Client: Which surface of the target does the binder cover?

Consultant: A loop, the helix following it and a nearby strand, where nonpolar side chains lie beside charged ones. The target is an archaeal polymerase beta nucleotidyltransferase domain-containing protein. Every structure and binding verdict here is a prediction from a modelled interface, not a measurement.

Client: The target sequence is: MAELKKQERSIIKVLENEKDILFAYLFGSYAKGTQDEKSDIDIAVYLIDEKILEKYPLYPSKIAIRIEDVLDKKKVDVRILNGSTLRFRNQVLMHGKLLHSKDEKKRIEFETSSLDQYYDFKPHIDRYDAARRARLGV

The starting minibinder, 67 residues long, is: MAKKYSELSPEAKELADAISAAIQRMYAERIRELKKQGKLTPDTFAQADKDYMELHKKVMRAFRAAQ

In silico complex, binder last:
């Protein structure tokens, strides 16, 4: 518990200093609490402008290394949310934990749009309403 | 006459995505190895970006042409 919170604060400090990152989530085993000693720390980031990847396709690796530099012997995997599949976005949004956001309006728009697209593929309106209400705390 | 990604079947899109992820992971490991050896500099990082782009373009073009 205390070690995870210390790790999260260190990760958040790196994310805050990255001007190209708009918001980011912890996902995977660390977000679910199922991690073991060998587990990677999985971080999903949303970029202000994904065109940076046209020139710097290894930017996620650069961010991962910067986060690893402030952690003790942990491997970090950074994945990009911009243009990601619905399956990946659902994995992050349904089971992940928000770490940092520089623009809550855009983050909420991203979450709403991603959930709408997910449930358009599965036309079960009750399921859409239930997932939205649970996330929004109603 | 390679197909565009949008023209691929669902199964082919899944494989294309897996190939892209594998290439990304290969170069992520290369960068970590360079760092471990004390050889990760702005120049070697920039070269890795360039090598990634060249390999990814070649592999995906060939993959889509085979579809």
């Amino acid at each position: 518990m205390a070690e995870l919170k210390k790790q999260e604060r260190s990760i958040i400090k790196v994310l805050e200093n990255e001007k190209d990152i708009l918001f980011a989530y912890l996902f995977g085993s660390y977000a679910k609490g199922t991690q073991d000693e060998k587990s990677d720390i999985d971080i999903a980031v949303y970029l202000i402008d994904e065109k940076i990847l046209e020139k710097y396709p290894l930017y996620p690796s650069k961010i991962a290394i910067r986060i690893e530099d402030v952690l003790d012997k942990k491997k970090v995997d950074v994945r990009i949310l911009n243009g990601s599949t619905l399956r990946f976005r659902n994995q992050v949004l349904m089971h992940g934990k928000l770490l940092h956001s520089k623009d809550e309006k855009k983050r909420i728009e991203f979450e709403t749009s991603s959930l709408d697209q997910y449930y358009d593929f599965k036309p079960h309106i009750d399921r859409y309403d239930a997932a939205r209400r649970a996330r929004l705390g109603v | 006459m390679a197909k565009k990604y949008s023209e691929l079947s669902p199964e082919a899109k899944e494989l294309a995505d897996a190939i892209s992820a594998a290439i990304q992971r290969m170069y992520a490991e290369r960068i970590r190895e360079l760092k471990k050896q004390g050889k990760l500099t702005p120049d070697t990082f920039a070269q890795a970006d360039k090598d990634y782009m060249e390999l990814h373009k070649k592999v995906m073009r060939a993959f889509r042409a085979a579809q």

Each mutant is built on the best binder so far, the incumbent, and compared with it. Binder Ile31 rests on target Leu58 and Ile65, and binder Tyr52 on target Pro57 and Leu58. Does I31V with Y52S enhance binding?

Consultant: No, it is predicted to reduce binding. No reliable pose emerges, but both side chains shrink, so they probably cover less of the nonpolar patch around target Leu58.

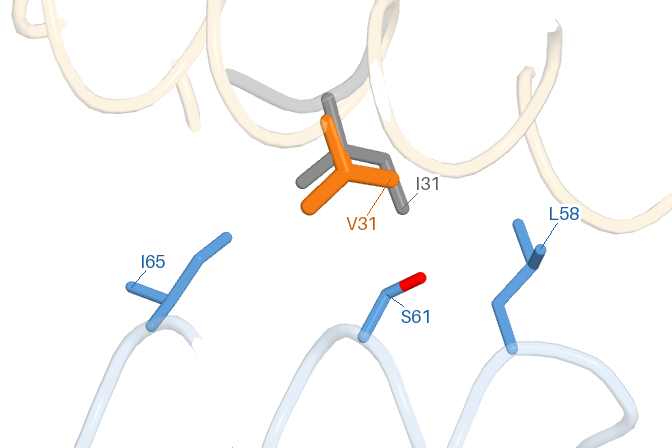
I31V laid onto the incumbent's pose, with the old side chain gray, the new one orange, and target Leu58, Ser61 and Ile65 blue. The close-ups each come from a single predicted structure, whose polar contacts are dashed; only those that persist from model to model count as bonds in the text.

Client: Binder Lys35 touches target Ile65 and pairs with Asp69. Binder Asp49 lies against target Tyr56, Pro57 and Leu58, hydrogen bonding to the Leu58 backbone. How should K35R with D49V rank?

Consultant: Below the incumbent in predicted binding. Its placement is uncertain, though valine's side chain cannot make that hydrogen bond, which may explain the loss.

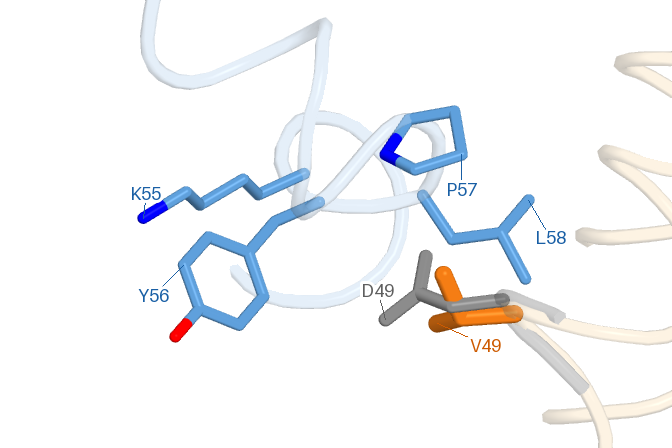
D49V on the incumbent's pose, beside target Tyr56, Pro57 and Leu58.

Client: Binder Tyr27 leans on target Leu58, as does binder Ile31. Assume Y27V and I31H are introduced. Is binding predicted to drop?

Consultant: Yes, it is predicted to drop sharply. Without a dependable pose, I can only infer that removing a ring and adding a polar histidine leaves the nonpolar patch poorly matched.

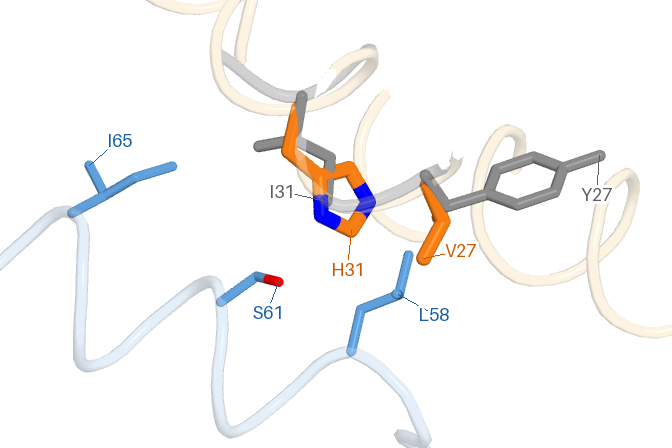
Y27V and I31H on the incumbent's pose, with target Leu58, Ser61 and Ile65.

Client: Binder Ile31 and Tyr52 both contact target Leu58. Is I31M with Y52K predicted to strengthen or weaken binding?

Consultant: To weaken it greatly. The new contacts are unresolved. Both replacements are flexible, and lysine brings a charge where a ring meets nonpolar surface, so either could be costly.

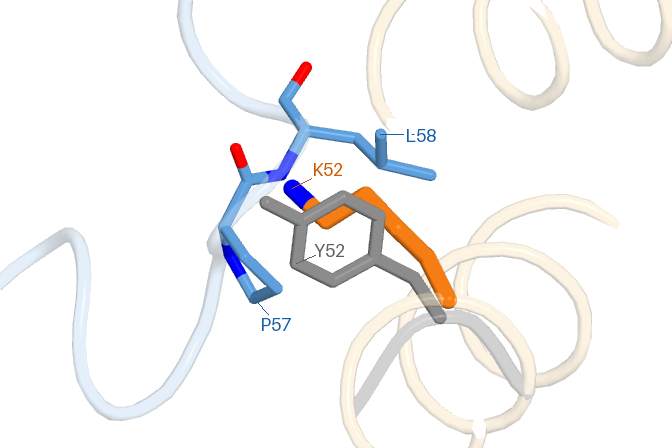
Y52K on the incumbent's pose, near target Pro57 and Leu58.

Client: Binder Arg32 touches target Ile65 and Lys75, forms a salt bridge with Glu68 and hydrogen bonds to the Val76 backbone. Binder Phe45 covers target Leu58 and Lys62. Rate R32E with F45M as positive, negative or null for affinity.

Consultant: Negative, by prediction, with no trustworthy pose. Glutamate would relieve the like-charge encounter with target Lys75, but probably repels Glu68 and forfeits the backbone bond. Methionine's share is unknown.

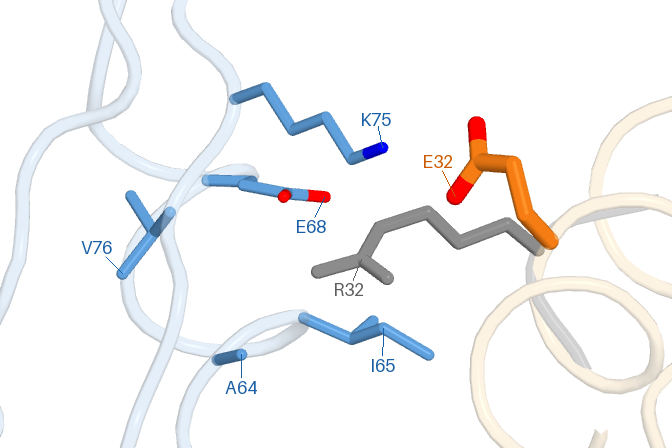
R32E on the incumbent's pose, among target Ile65, Glu68, Lys75 and Val76.

Client: Leu40, in a binder loop, only grazes target Ile65, while binder Asp49 holds the target loop at Leu58. Does L40R with D49L enhance binding?

Consultant: No, computed binding falls. The geometry is unsettled, but leucine offers the loop's backbone no polar partner, a likelier cause than altering a marginal contact.

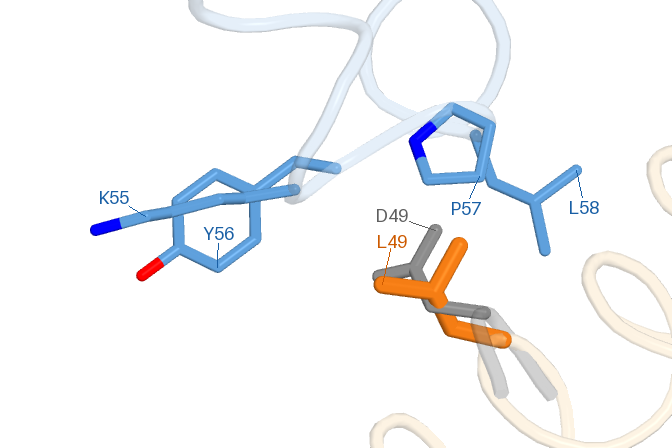
D49L on the incumbent's pose, next to target Tyr56, Pro57 and Leu58.

Client: Binder Met53 and Asp49 both sit against target Pro57. Where does D49S with M53S rank?

Consultant: Below the incumbent, as modelled. No clear pose is available. Serine can hydrogen bond, but may be too short to reach the backbone from position 49 or cover the proline from 53.

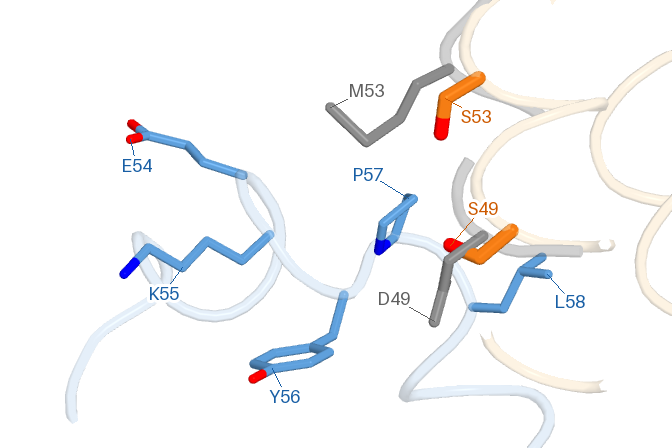
D49S and M53S on the incumbent's pose, along target Glu54 through Leu58.

Client: Binder Asp17 just brushes target Thr85, and binder Met53 touches target Pro57. With D17E and M53I, is binding predicted to drop?

Consultant: No, it is predicted to stay about level, so neither mutation is kept. Binder Glu17 finds no lasting partner, while Ile53 reaches target Pro57 and Leu58. The pose shifts: binder Glu14 gains target Thr85, and binder Gln24 trades its bond to target Pro57 for contacts with Pro60 and Ser61. Binder Ile31 and Lys35 lose target Leu58 and Ile65, respectively. Gains and losses seem to cancel.

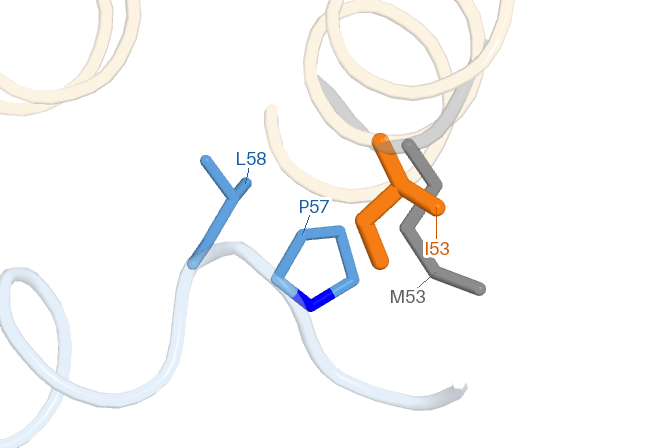
M53I with target Pro57 and Leu58, the incumbent laid onto the new pose.

Client: Binder Asp49 and Tyr52 share target Pro57 and Leu58. Would D49N with Y52W strengthen or weaken binding?

Consultant: It is expected to weaken it, and the arrangement is unclear. Asparagine keeps aspartate's shape without its charge, perhaps softening the backbone bond, while tryptophan may crowd the loop.

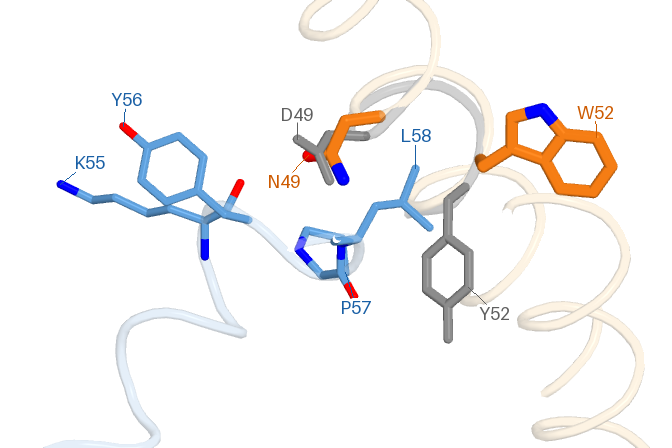
D49N and Y52W on the incumbent's pose, along target Lys55 through Leu58.

Client: Binder Ile31 spans target Leu58 and Ile65, and binder Tyr52 covers target Pro57 and Leu58. How do you rate I31L with Y52F for affinity?

Consultant: Strongly positive in the prediction, making this the incumbent. Both residues keep the same partners, and binder Gln24 gains a hydrogen bond to target Ser61. Leucine's branching may fit more snugly, and phenylalanine keeps the ring without a hydroxyl to bury. Their contributions cannot be separated.

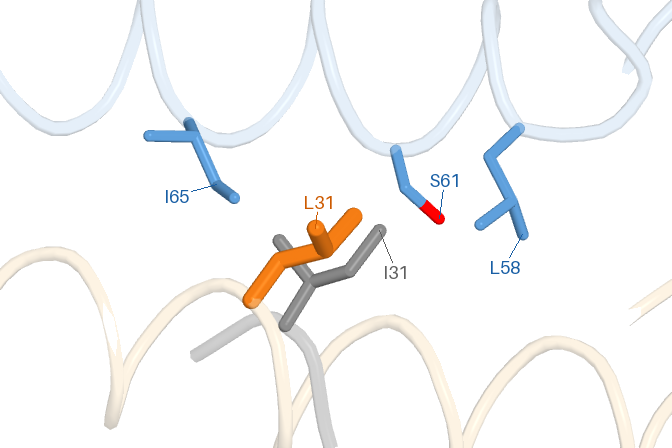
I31L with target Leu58, Ser61 and Ile65.

Client: Binder Gln24 now hydrogen bonds to target Ser61 and the Pro57 backbone, while binder Arg32 engages target Glu68 and Val76. Does Q24M with R32I enhance binding?

Consultant: No, predicted binding is much reduced. There is no convincing pose, but neither nonpolar replacement can supply those polar links, which is the probable cost.

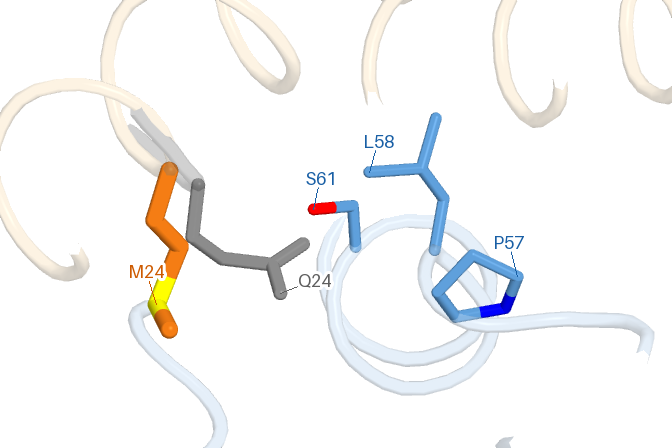
Q24M on the incumbent's pose, near target Pro57, Leu58 and Ser61.

Client: Binder Leu31 meets target Leu58 and Ile65, and binder Lys35 meets target Ile65 and Asp69. How should L31R with K35R rank?

Consultant: Far below the incumbent in modelled binding, with its position undetermined. Putting a charge on the nonpolar patch looks the harsher change, although K35R appears in an earlier losing mutant too and cannot be cleared.

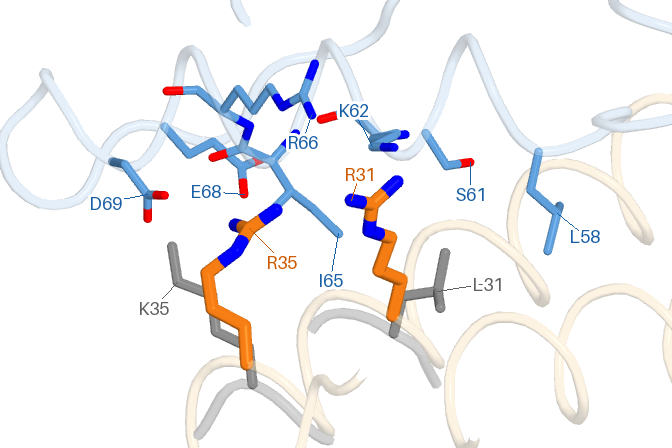
L31R and K35R on the incumbent's pose, with target Leu58, Ile65 and Asp69.

Client: Binder Phe45 lies on target Leu58 and Lys62, and binder Asp49 bonds to the target's Leu58 backbone. Given F45E and D49T, is binding predicted to drop?

Consultant: Yes, a steep drop is predicted. Both new residues engage target Lys62, Glu45 by a salt bridge and Thr49 by a hydrogen bond and packing, but neither holds the loop. In the shifted pose, binder Leu31 also loses target Leu58, and binder Lys35 loses target Ile65. Bonds to a flexible lysine apparently cannot replace that grip.

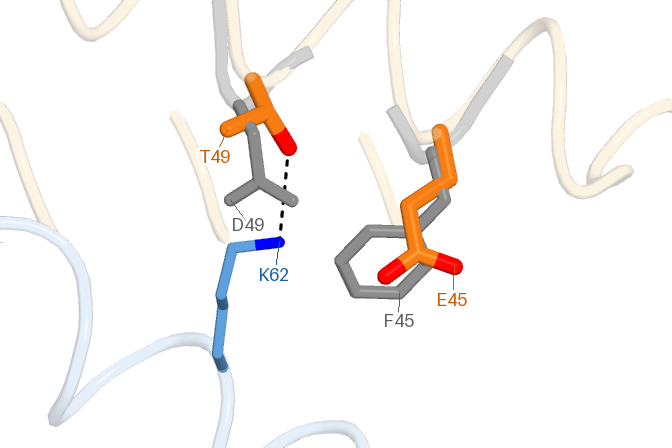
F45E and D49T with target Lys62, the incumbent laid onto the new pose.

Client: Binder Tyr27 touches target Leu58, while binder Asp43 has no consistent target contact. Is Y27F with D43E predicted to strengthen or weaken binding?

Consultant: To strengthen it, so both mutations carry forward. Binder Phe27 stays on target Leu58, binder Glu43 remains unengaged, and binder Gln24 gains packing against target Leu58 and Pro60. Shedding the hydroxyl plausibly suits the nonpolar patch, though D43E may contribute.

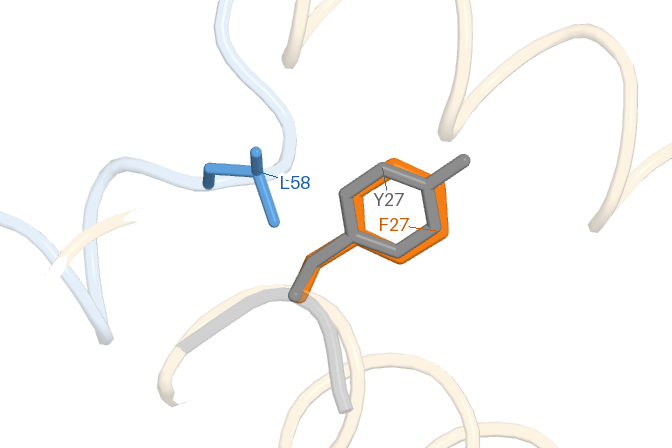
Y27F beside target Leu58.

Client: Binder Phe27 rests on target Leu58, and binder Arg32 reaches target Ile65, Glu68, Lys75 and Val76. Rate F27W with R32A for affinity.

Consultant: Heavily negative, as computed. The mutant cannot be placed reliably. Alanine presumably gives up the arginine's salt bridge, backbone bond and packing, and tryptophan may be too bulky.

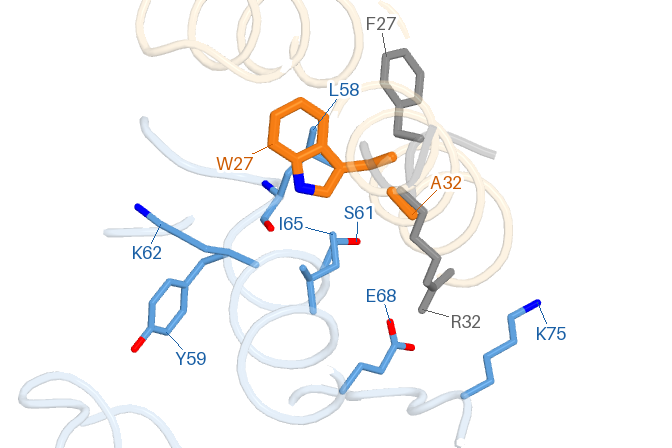
F27W and R32A on the incumbent's pose, with target Leu58, Ile65, Glu68 and Lys75.

Client: Binder Ala21 has no stable partner, and binder Phe45 now touches only target Lys62. Does A21Q with F45V enhance binding?

Consultant: Yes, it is predicted to, and this mutant becomes the incumbent. Binder Gln21 lies against target Arg79 and hydrogen bonds to it. Binder Val45 retains target Lys62, although binder Gln24 loses its packing on target Leu58. The added link to the strand may drive the gain, but neither mutation is assessed alone.

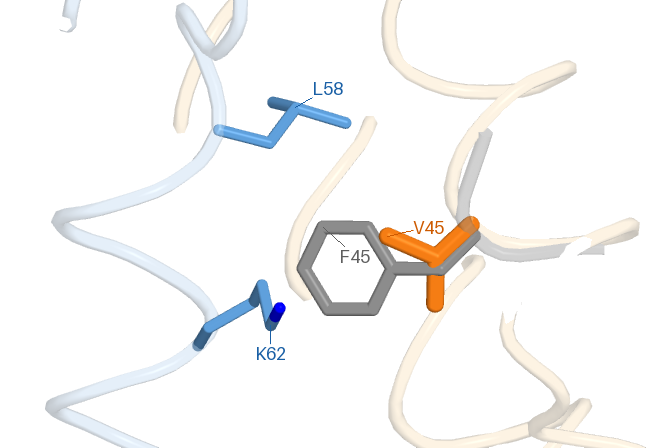
F45V with target Leu58 and Lys62.

Client: Binder Asp17 skims target Thr85, and binder Asp49 still nestles against target Tyr56, Pro57 and Leu58 with its backbone bond. How does D17E with D49E rank?

Consultant: Far below the incumbent in predicted binding. Binder Glu17 makes no steady contact. Binder Glu49 still touches target Leu58 but swaps the backbone bond for a salt bridge to Lys62. Despite new contacts at target Ser61, binder Gln21 loses its hydrogen bond, and binder Leu31 and Lys35 lose packing. Since D17E also occurs in a level mutant, the extra length at 49 is the likelier cause.

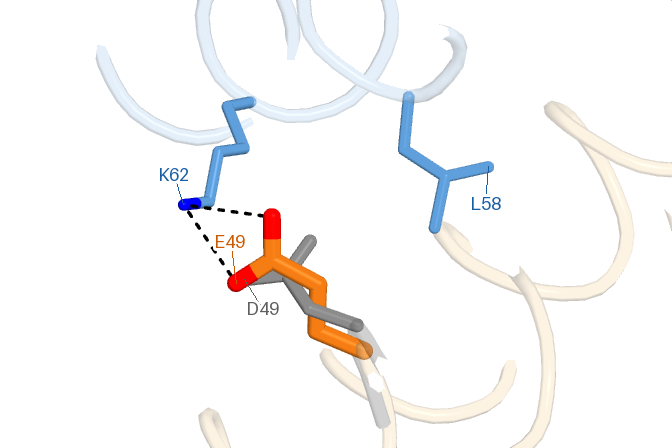
D49E with target Leu58 and Lys62, the incumbent laid onto the new pose.

Client: Which design ranks highest overall?

Consultant: The one carrying A21Q, Y27F, I31L, D43E, F45V and Y52F. Its predicted binding is far better than the starting design's, and its interface is modelled with confidence.

Its sequence is: MAKKYSELSPEAKELADAISQAIQRMFAERLRELKKQGKLTPETVAQADKDFMELHKKVMRAFRAAQ

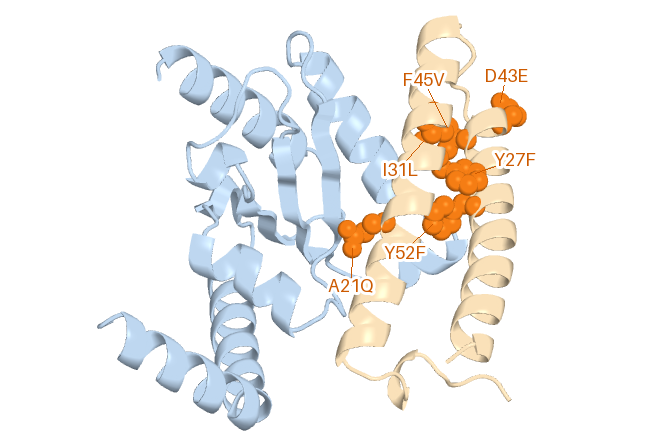
The final complex, with the target pale blue, the binder pale orange and side chains that differ from the start as orange spheres.

Client: What does this target want from a binder?

Consultant: The predictions favor nonpolar cover over target Pro57, Leu58 and Ile65, supplied by binder Phe27, Leu31 and Phe52. Methionine or isoleucine seems acceptable at binder position 53, and valine suffices at 45.

Around that core, they favor polar side chains that reach the target's backbone: binder Asp49 to Leu58, Gln24 to Pro57, and Arg32 to Val76. The last two also engage target Ser61 and Glu68, respectively, and binder Gln21 adds a bond to target Arg79. Binder Glu14, Arg25, Glu29 and Lys35 complete the modelled interface with salt bridges to target Arg87, Asp77, Lys75 and Asp69, in that order.

Because the mutations come in pairs, individual preferences are inferences. Still, every mutant replacing binder Asp49 or Arg32 ranks lower, even with asparagine or glutamate at 49. The predictions also disfavor charged, smaller or oversized residues at binder positions 27, 31 and 52, and salt bridges to target Lys62 gained at the expense of the hold on the loop.